Mutating a minibinder against a molybdopterin binding motif

The target was the molybdopterin binding motif from Halorhodospira halochloris.

Target sequence: MVHDEATLQERAMQLGKLLESRGACMAVAESCTGGLLSKVLTDIPGASSWFERGLIVYSNAAKQQLLGVPEELLEDYGAVSQPVAEALAAGLLERAPVDYTVAITGVAGPSGGSMGKPVGTVWVARASAAGVMAQRLQLNGDRQAIRLGSAAAAIDALLSA

Starting binder sequence: RRSRLDTREEFKRHIQKAKNAVRQRRDDLERSGDGSLSEEERERMLRFIRYLMERFQSVIDSR

Predicted complex (target, then binder):
Amino acid sequence: MVHDEATLQERAMQLGKLLESRGACMAVAESCTGGLLSKVLTDIPGASSWFERGLIVYSNAAKQQLLGVPEELLEDYGAVSQPVAEALAAGLLERAPVDYTVAITGVAGPSGGSMGKPVGTVWVARASAAGVMAQRLQLNGDRQAIRLGSAAAAIDALLSA
Amino acid sequence: RRSRLDTREEFKRHIQKAKNAVRQRRDDLERSGDGSLSEEERERMLRFIRYLMERFQSVIDSR
């Protein structure tokens, strides 16, 4: 699937309307997207009524310090993994006064891939009163395409919640 | 926040359901005879699942 900023903004607008209808707020934790998800969400006029915060937890230290991800999880599974993605989403739900959180961690490339986690490997997790869950994606394309697809998947995870 | 899932008691009940779902993942893992996981891998997963339960309890306690 091909994503650009316009398709992300359409998704963000749909998500904002959904959250407003529920009287709900959200927060995000971003790694490989570098702020793109937060930017797209805040492009929507009125986002301050449903978007509470975005954290860019780009390093392992930031994941630990800002969202309480245990060092052992990062050592055992690596930053791009289901346990770390879920820990990011749950840690954010614990710390932010919101109803929904979503977290993204992945390998955007062009370097940094490995045999078990090639470039394009992305984990998206969400946490809420319904629980915590994560999904693994294998995205194609260059660094920009992977970042755009990651942001789209994060928005979609909340649209289906 | 004035209507449905923002009442404090309703939110807590829903978060408790989320914690229970995480507890089910622990129980399923403990019951599993899956030979594809080493003892160390199983122990790591159990620690992680316990960590998640603690996070949801913390949400309950703080709200």

All structures and outcomes here came from computed predictions, with no affinity measured.

Candidate 1. Arg1Gln + Met45Glu. The binder's Arg1, in the N-terminal loop, had no steady target contact, and Met45 in helix 2 only grazed target Tyr77. Predicted binding was essentially unchanged, so the starting design stayed. Gln1 remained free, while Glu45 hydrogen-bonded to Tyr77. Binder Ala18 and Arg63 also picked up packing against target Ala129 and Pro97, respectively. The new hydrogen bond may have done little more than replace bonds to water.

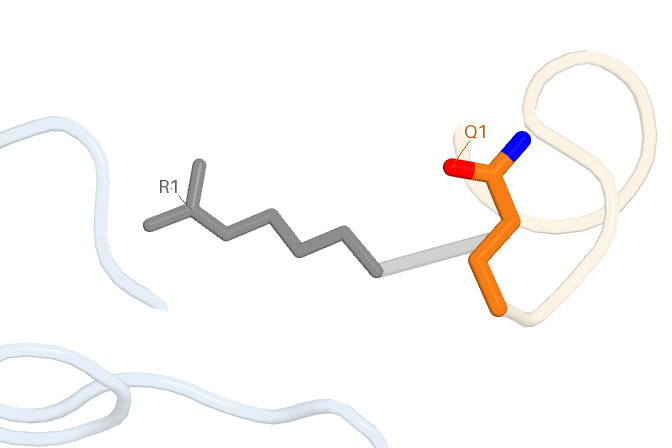
Arg1Gln with the old binder overlaid on the new pose, old side chain in gray and new in orange; target residues, blue in these close-ups, are too distant to appear. The close-ups each come from a single predicted structure, whose polar contacts are dashed; some don't hold up in repeat predictions, and the text doesn't count them.

Candidate 2. Tyr51Asp. Tyr51, in binder helix 2, hydrogen-bonded to the backbone of target Gly68 and packed against Pro70 and Ala87. The candidate was far inferior by the score and was dropped. It could not be placed on the target with confidence. A short, charged aspartate probably could neither reach the backbone nor cover the nonpolar surface as the tyrosine ring had.

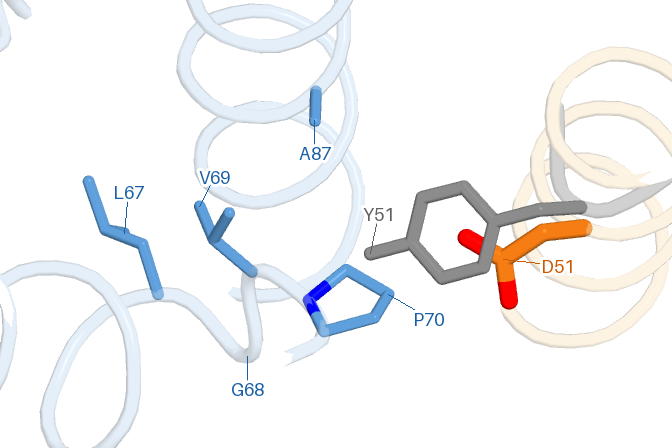
Tyr51Asp overlaid on the earlier pose, near target Gly68, Pro70 and Ala87.

Candidate 3. Ala18His + Val22Phe. Both positions lay in binder helix 1, where Ala18 brushed the target loop from Ser128 to Gly131 and Val22 brushed Val132. The pair was predicted to bind much more weakly and was not kept. The binder took a different pose, with His18 against target Leu93 and hydrogen-bonded to the Val98 backbone, and Phe22 against Leu93, Ser128, Ala129 and Gly131. One or both rings were probably too bulky for the original fit, and the new contacts did not compensate.

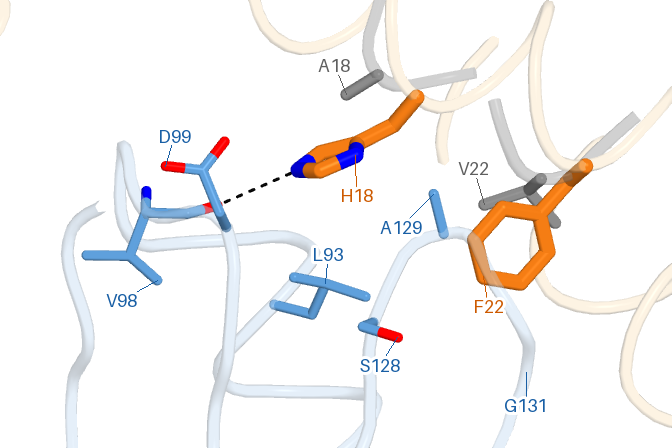
Ala18His + Val22Phe with the old binder overlaid on the new pose, near target Leu93, Val98, Ser128, Ala129 and Gly131.

Candidate 4. Arg1Tyr + Phe48Arg. Binder Arg1 had no lasting contact, whereas Phe48 in helix 2 rested on target Leu73, Pro83 and Glu86. By the score this candidate was far inferior, and it was set aside. No reliable pose emerged. Putting a charge against leucine and proline seemed the likelier cause, even with a glutamate nearby, although the two mutations were not separated.

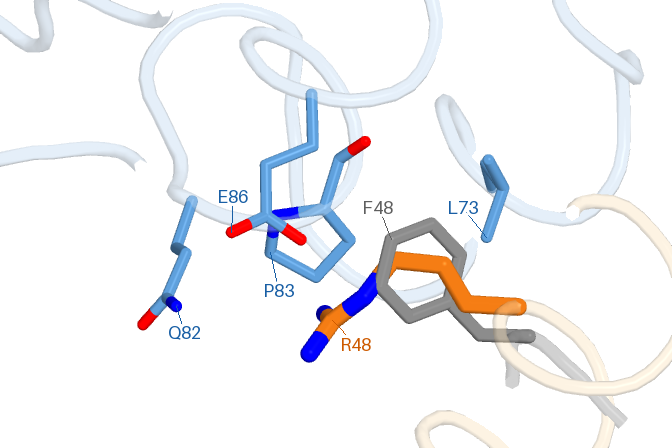
Phe48Arg overlaid on the earlier pose, near target Leu73, Gln82, Pro83 and Glu86.

Candidate 5. Asn20Asp + Met45Ala. Asn20 in binder helix 1 made no regular contact with the target, and Met45 lightly touched target Tyr77. The score was about level, and neither mutation was adopted. Asp20 stayed clear of the target, and Ala45 still grazed Tyr77. Together with candidate 1, this suggested that the methionine contributed little in the starting design.

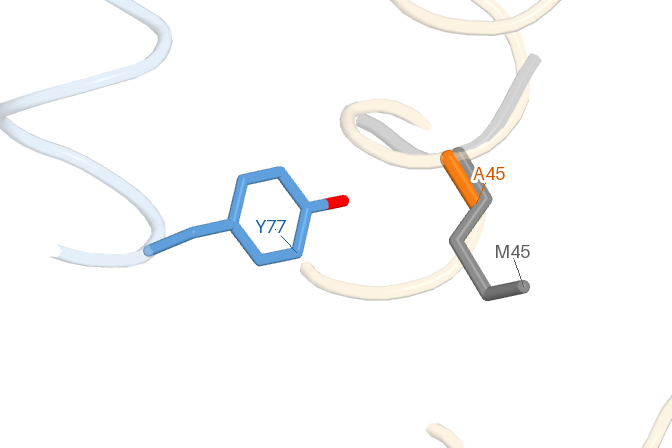
Met45Ala beside target Tyr77.

Candidate 6. Ser58Lys. Ser58, late in binder helix 2, packed against target Glu94 and hydrogen-bonded to it. The mutation made no real difference to predicted binding, so the starting design remained the best design so far. Lys58 kept the packing but formed neither the hydrogen bond nor a salt bridge. Elsewhere, binder Arg4 gained contact with target Gly23, and binder Leu52 lost contact with Glu86. The serine's hydrogen bond appeared dispensable, perhaps because binder Arg55 already paired with Glu94.

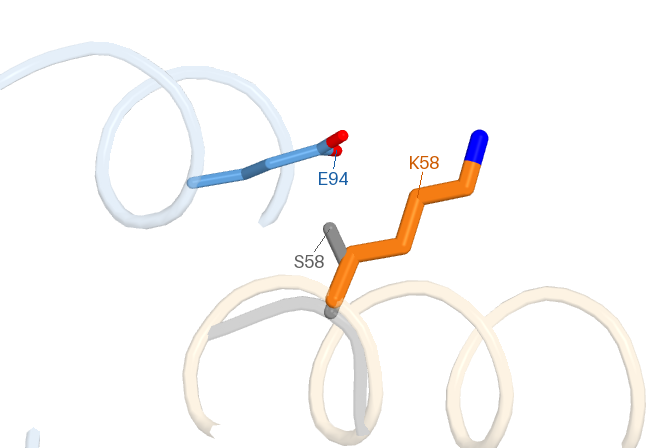
Ser58Lys beside target Glu94.

Candidate 7. Glu41Arg + Phe48Ile. In binder helix 2, Glu41 made only glancing contact with target Tyr77, and Phe48 packed against Leu73, Pro83 and Glu86. Much weaker binding was predicted, and the pair was discarded. The binder had no dependable placement. A charge reversal at the edge of the interface had come together with a smaller hydrophobic side chain within it, and this result could not assign the loss to either.

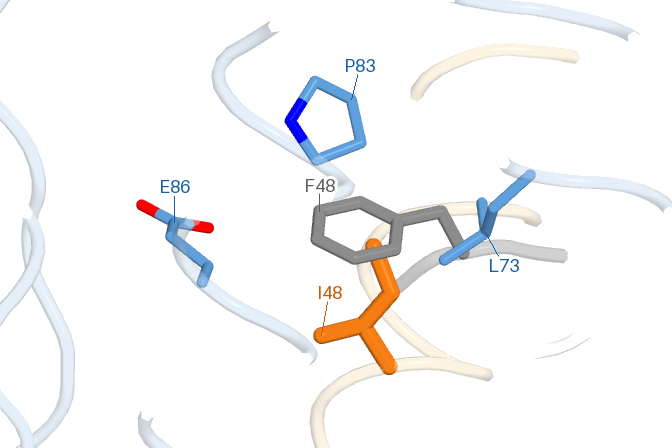
Phe48Ile overlaid on the earlier pose, near target Leu73, Pro83 and Glu86.

Candidate 8. Phe56Gln. Phe56 in binder helix 2 lay against target Gly131 and Val132, where a loop ran into a strand. The candidate was predicted to bind far more weakly and was not carried forward. Its pose was uncertain. Glycine leaves a flat surface that a ring can cover, and valine offers a hydrophobic partner, so a flexible, polar glutamine was probably a poor match for both.

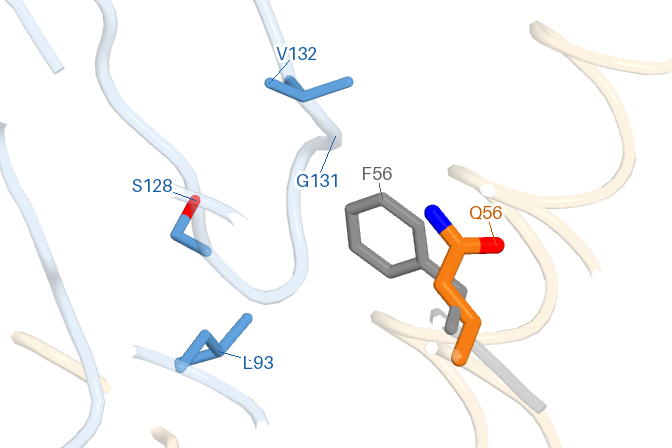
Phe56Gln overlaid on the earlier pose, near target Leu93, Ser128, Gly131 and Val132.

Candidate 9. Arg4Leu + Tyr51Ile. Arg4, in the binder's N-terminal loop, skimmed target Arg22. Binder Tyr51 bonded to the Gly68 backbone and packed against Pro70 and Ala87. The result was far inferior by the score, and the starting design stood. The prediction settled on no trustworthy pose. Isoleucine is hydrophobic but lacks tyrosine's reach and hydroxyl, which fitted the loss seen with Tyr51Asp, though Arg4Leu could have contributed.

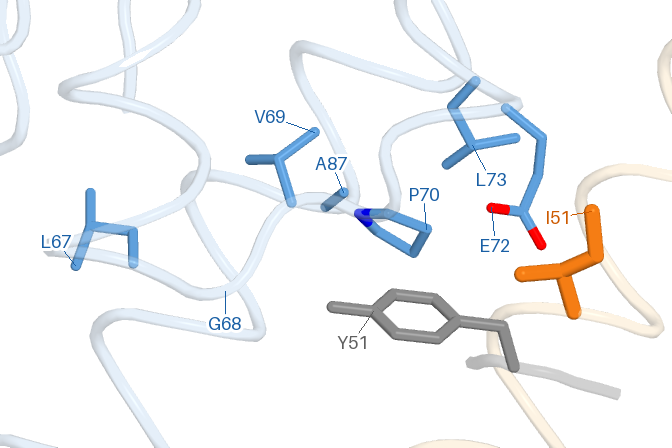
Tyr51Ile near target Gly68, Pro70, Leu73 and Ala87.

Candidate 10. Arg1Gln + Glu9Ala. Neither Arg1 in the binder's N-terminal loop nor Glu9 in helix 1 touched the target consistently. This candidate was predicted to bind more tightly and became the best design so far. Gln1 and Ala9 had no steady contacts either, but binder Ala18 now packed against target Ala129, and binder Phe56 against Leu93. The effect was presumably indirect, perhaps through alanine steadying helix 1. The contacts did not settle the cause, and neither mutation was tested alone.

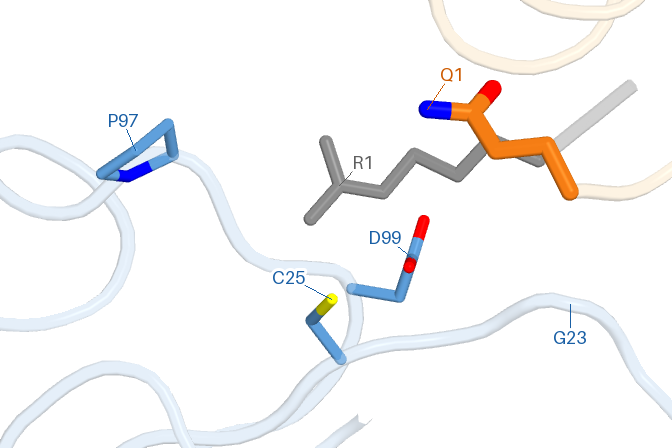
Arg1Gln near target Gly23, Cys25, Pro97 and Asp99.

Candidate 11. Phe48Ile. In the design carrying Gln1 and Ala9, binder Phe48 packed against target Leu73 and Pro83. The candidate was superior by the score and took over as the best design so far. Ile48 sat against Pro83 and Glu86, and the pose shifted. Binder Leu5 gained packing on target Val98, Phe11 packed on Glu94, and His14 hydrogen-bonded to the Val98 backbone. Binder Ile15 and Ala18 left target Ala129, and binder Arg44 left Asp76. The smaller side chain may have let the binder settle with its N-terminal region against the loop around Val98. The loss in candidate 7 therefore probably involved Glu41Arg or the different background sequence.

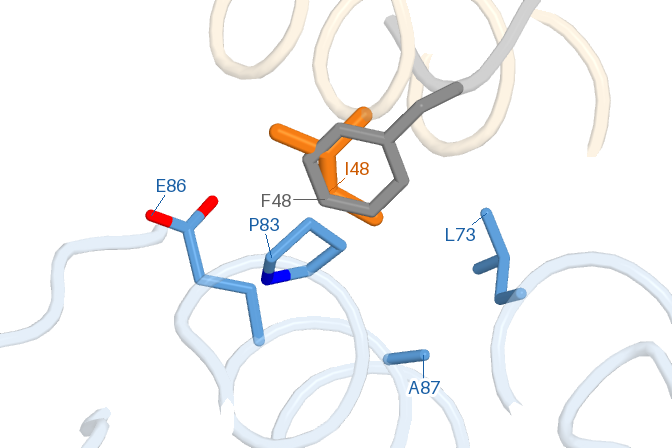
Phe48Ile near target Leu73, Pro83, Glu86 and Ala87.

Candidate 12. Ile60Val. Ile60, near the end of binder helix 2, had no persistent target contact. Predicted binding held about steady, and candidate 11 was retained. Val60 was likewise out of contact. Trimming one carbon from a side chain away from the interface apparently disturbed little.

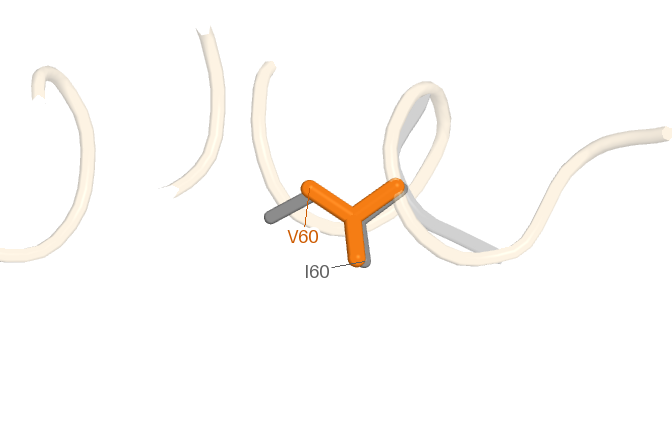
Ile60Val, with no target residue near enough to be drawn.

Candidate 13. Ser3Gly + Lys17Ala. Ser3 in the binder's N-terminal loop brushed target Pro97, and Lys17 in helix 1 packed against Ala129. The pair was predicted to bind much more weakly and was dropped. Gly3 grazed target Gly23 and Ala24, Ala17 lost steady contact, and the pose moved. The contacts that binder Leu5, Phe11 and His14 had gained in candidate 11 disappeared, while Ile15 and Ala18 returned to Ala129 and Ile48 met Leu73. Losing lysine's long side chain, loosening the loop with glycine, or both might have undone the earlier shift.

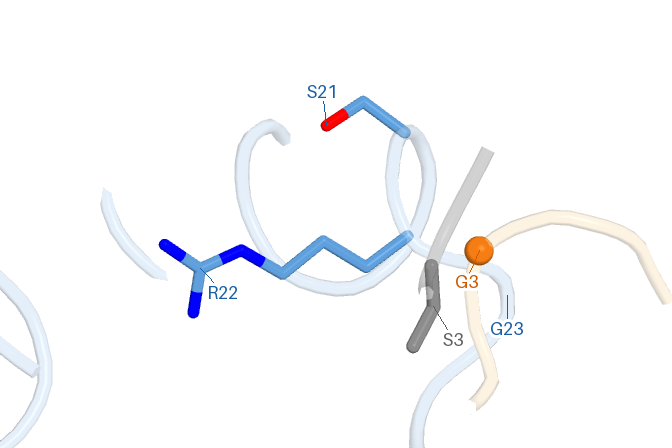
Ser3Gly with the old binder overlaid on the new pose, near target Ser21, Arg22 and Gly23.

Candidate 14. Met45Ser + Leu52Tyr. In binder helix 2, Met45 now just reached target Gln82, and Leu52 packed against Val132. The score marked this candidate as far inferior, and it was not kept. No convincing pose was found. Position 45 had accepted glutamate and alanine in the starting design, so suspicion fell mainly on Tyr52, whose larger ring and hydroxyl may not have fitted against Val132.

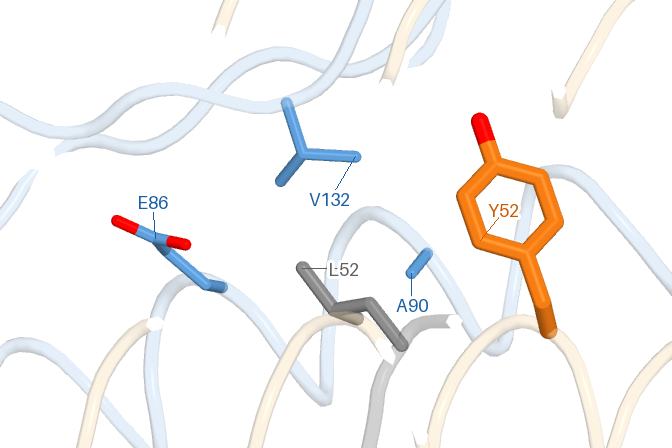
Leu52Tyr overlaid on the earlier pose, near target Glu86, Ala90 and Val132.

Candidate 15. Ser3Gly. Binder Ser3 had only a faint contact with target Pro97. Binding was predicted to be much the same, leaving candidate 11 as the best design so far. Gly3 made no steady contact. Since this mutation was tolerated alone, the loss in candidate 13 pointed to Lys17Ala, by itself or in combination with the glycine.

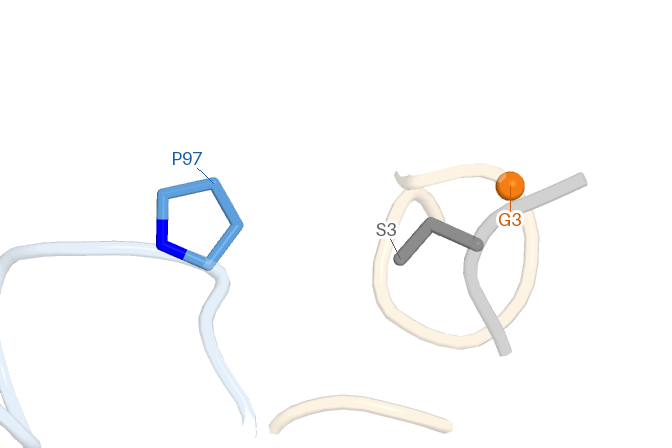
Ser3Gly beside target Pro97.

Candidate 16. Tyr51His + Arg55Asn. On successive turns of binder helix 2, Tyr51 bonded to the target Gly68 backbone and packed on Pro70, and Arg55 formed a salt bridge with Glu94. Predicted binding was far weaker, and both mutations were discarded. The binder's position could not be assigned confidently. Histidine kept a ring but had less reach, and neutral asparagine could not form the salt bridge. Either change might have been enough.

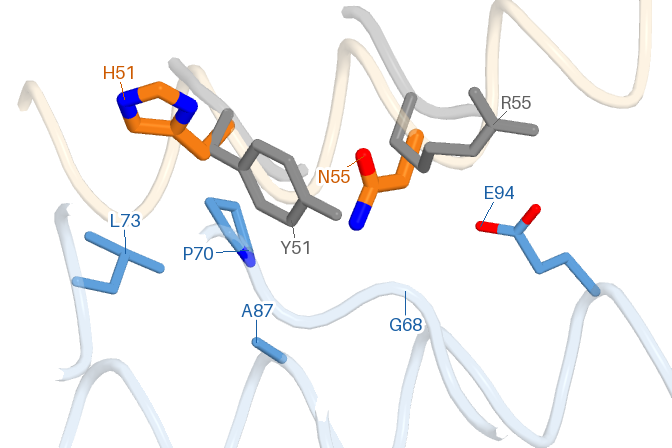
Tyr51His + Arg55Asn overlaid on the earlier pose, near target Gly68, Pro70 and Glu94.

Candidate 17. Leu5Asn + Met45Arg. Leu5, in the binder's N-terminal loop, packed along target Pro97, Val98 and Asp99, while binder Met45 grazed Gln82. This pair was far inferior by the score and was left behind. It yielded no reliable pose. Polar asparagine plausibly gave up the hydrophobic contact with Pro97 and Val98, although an effect of the new positive charge at position 45 could not be excluded.

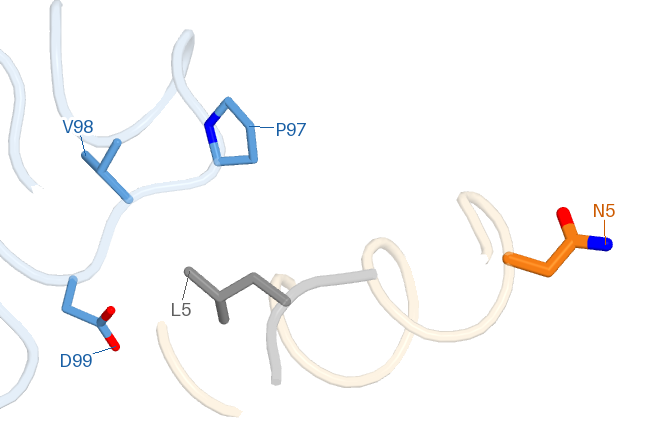
Leu5Asn overlaid on the earlier pose, near target Pro97, Val98 and Asp99.

Candidate 18. Leu5Phe + Ile48Phe. Binder Leu5 lay against target Pro97, Val98 and Asp99, and binder Ile48 against Pro83 and Glu86. The score scarcely moved, so candidate 11 stayed. Phe5 kept Pro97 and Val98, and Phe48 added Leu73 to its partners. Binder Arg4 gained packing on Asp99, and Arg55 bonded to the backbones of target Leu67 and Ala87. In exchange, binder His14 lost its bond to the Asp99 backbone, Arg44 its packing on Pro83, and Arg47 its salt bridge with Asp76. These changes may have offset one another, and isoleucine's advantage at position 48 seemed to depend on the surrounding sequence.

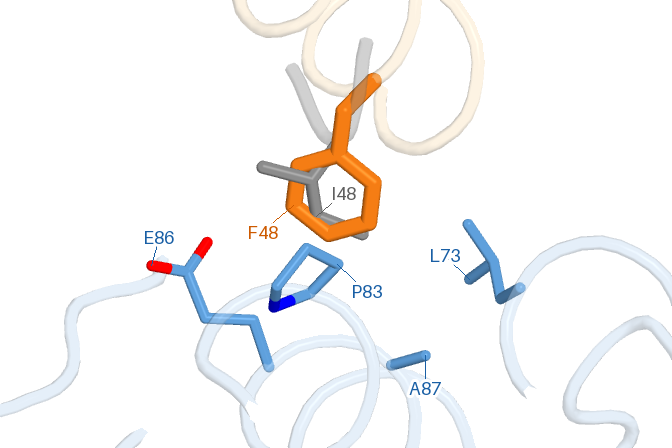
Ile48Phe near target Leu73, Pro83, Glu86 and Ala87.

Candidate 19. Ala18Val + Arg47Tyr. Ala18 in binder helix 1 lightly touched target Leu93, Ser128, Ala129 and Gly131. Arg47 in helix 2 formed a salt bridge with Asp76, and both packed against and hydrogen-bonded to Tyr77. The candidate was predicted to bind far more weakly and was not adopted. Its placement was uncertain. Tyrosine could not replace the charge pairing, and valine may have crowded position 18, as histidine may have in candidate 3. Their shares of the loss remained unknown.

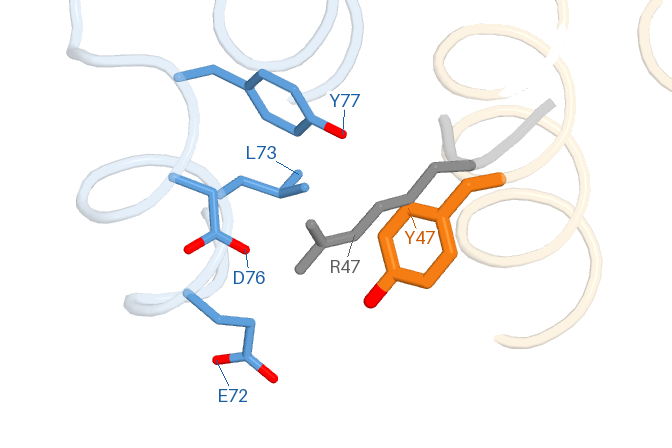
Arg47Tyr overlaid on the earlier pose, near target Glu72, Leu73, Asp76 and Tyr77.

The best design overall was candidate 11, which carried Arg1Gln + Glu9Ala + Phe48Ile. It was far superior to the starting design by the score, and its interface was predicted with confidence.

Final binder sequence: QRSRLDTRAEFKRHIQKAKNAVRQRRDDLERSGDGSLSEEERERMLRIIRYLMERFQSVIDSR

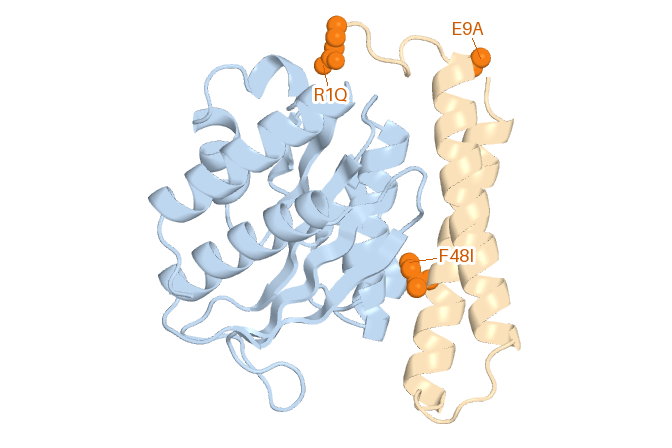
The final complex, with the target in pale blue, the binder in pale orange and the side chains that differ from the start as orange spheres.

Against this target, the predictions favored a largely hydrophobic face on binder helix 2. The clearest preferences were for tyrosine at 51, spanning target Pro70 and the Gly68 backbone, and phenylalanine at 56, covering Ala90, Leu93 and Val132. Position 48 suited a hydrophobic side chain against Pro83 and Glu86, with isoleucine ahead of phenylalanine in the direct comparison. Leucine at 52 completed the packing on Val132. Around this face, binder Arg25, Arg47 and Arg55 paired with target Glu86, Asp76 and Glu94, respectively, though none was tested alone.

At the binder's N-terminal end, the predictions favored leucine or phenylalanine at 5 against target Pro97 and Val98, with Phe11 and His14 engaging the same region. They also favored keeping Lys17 against Ala129 and small side chains at 18 and 22. The changes to avoid were shorter side chains at 51 and a polar one at 56. On the less certain evidence of paired mutations, the predictions also argued against a polar residue at 5, a positive charge at 41 or 48, extra bulk at 18, 22 or 52, and loss of Lys17, Arg47 or Arg55.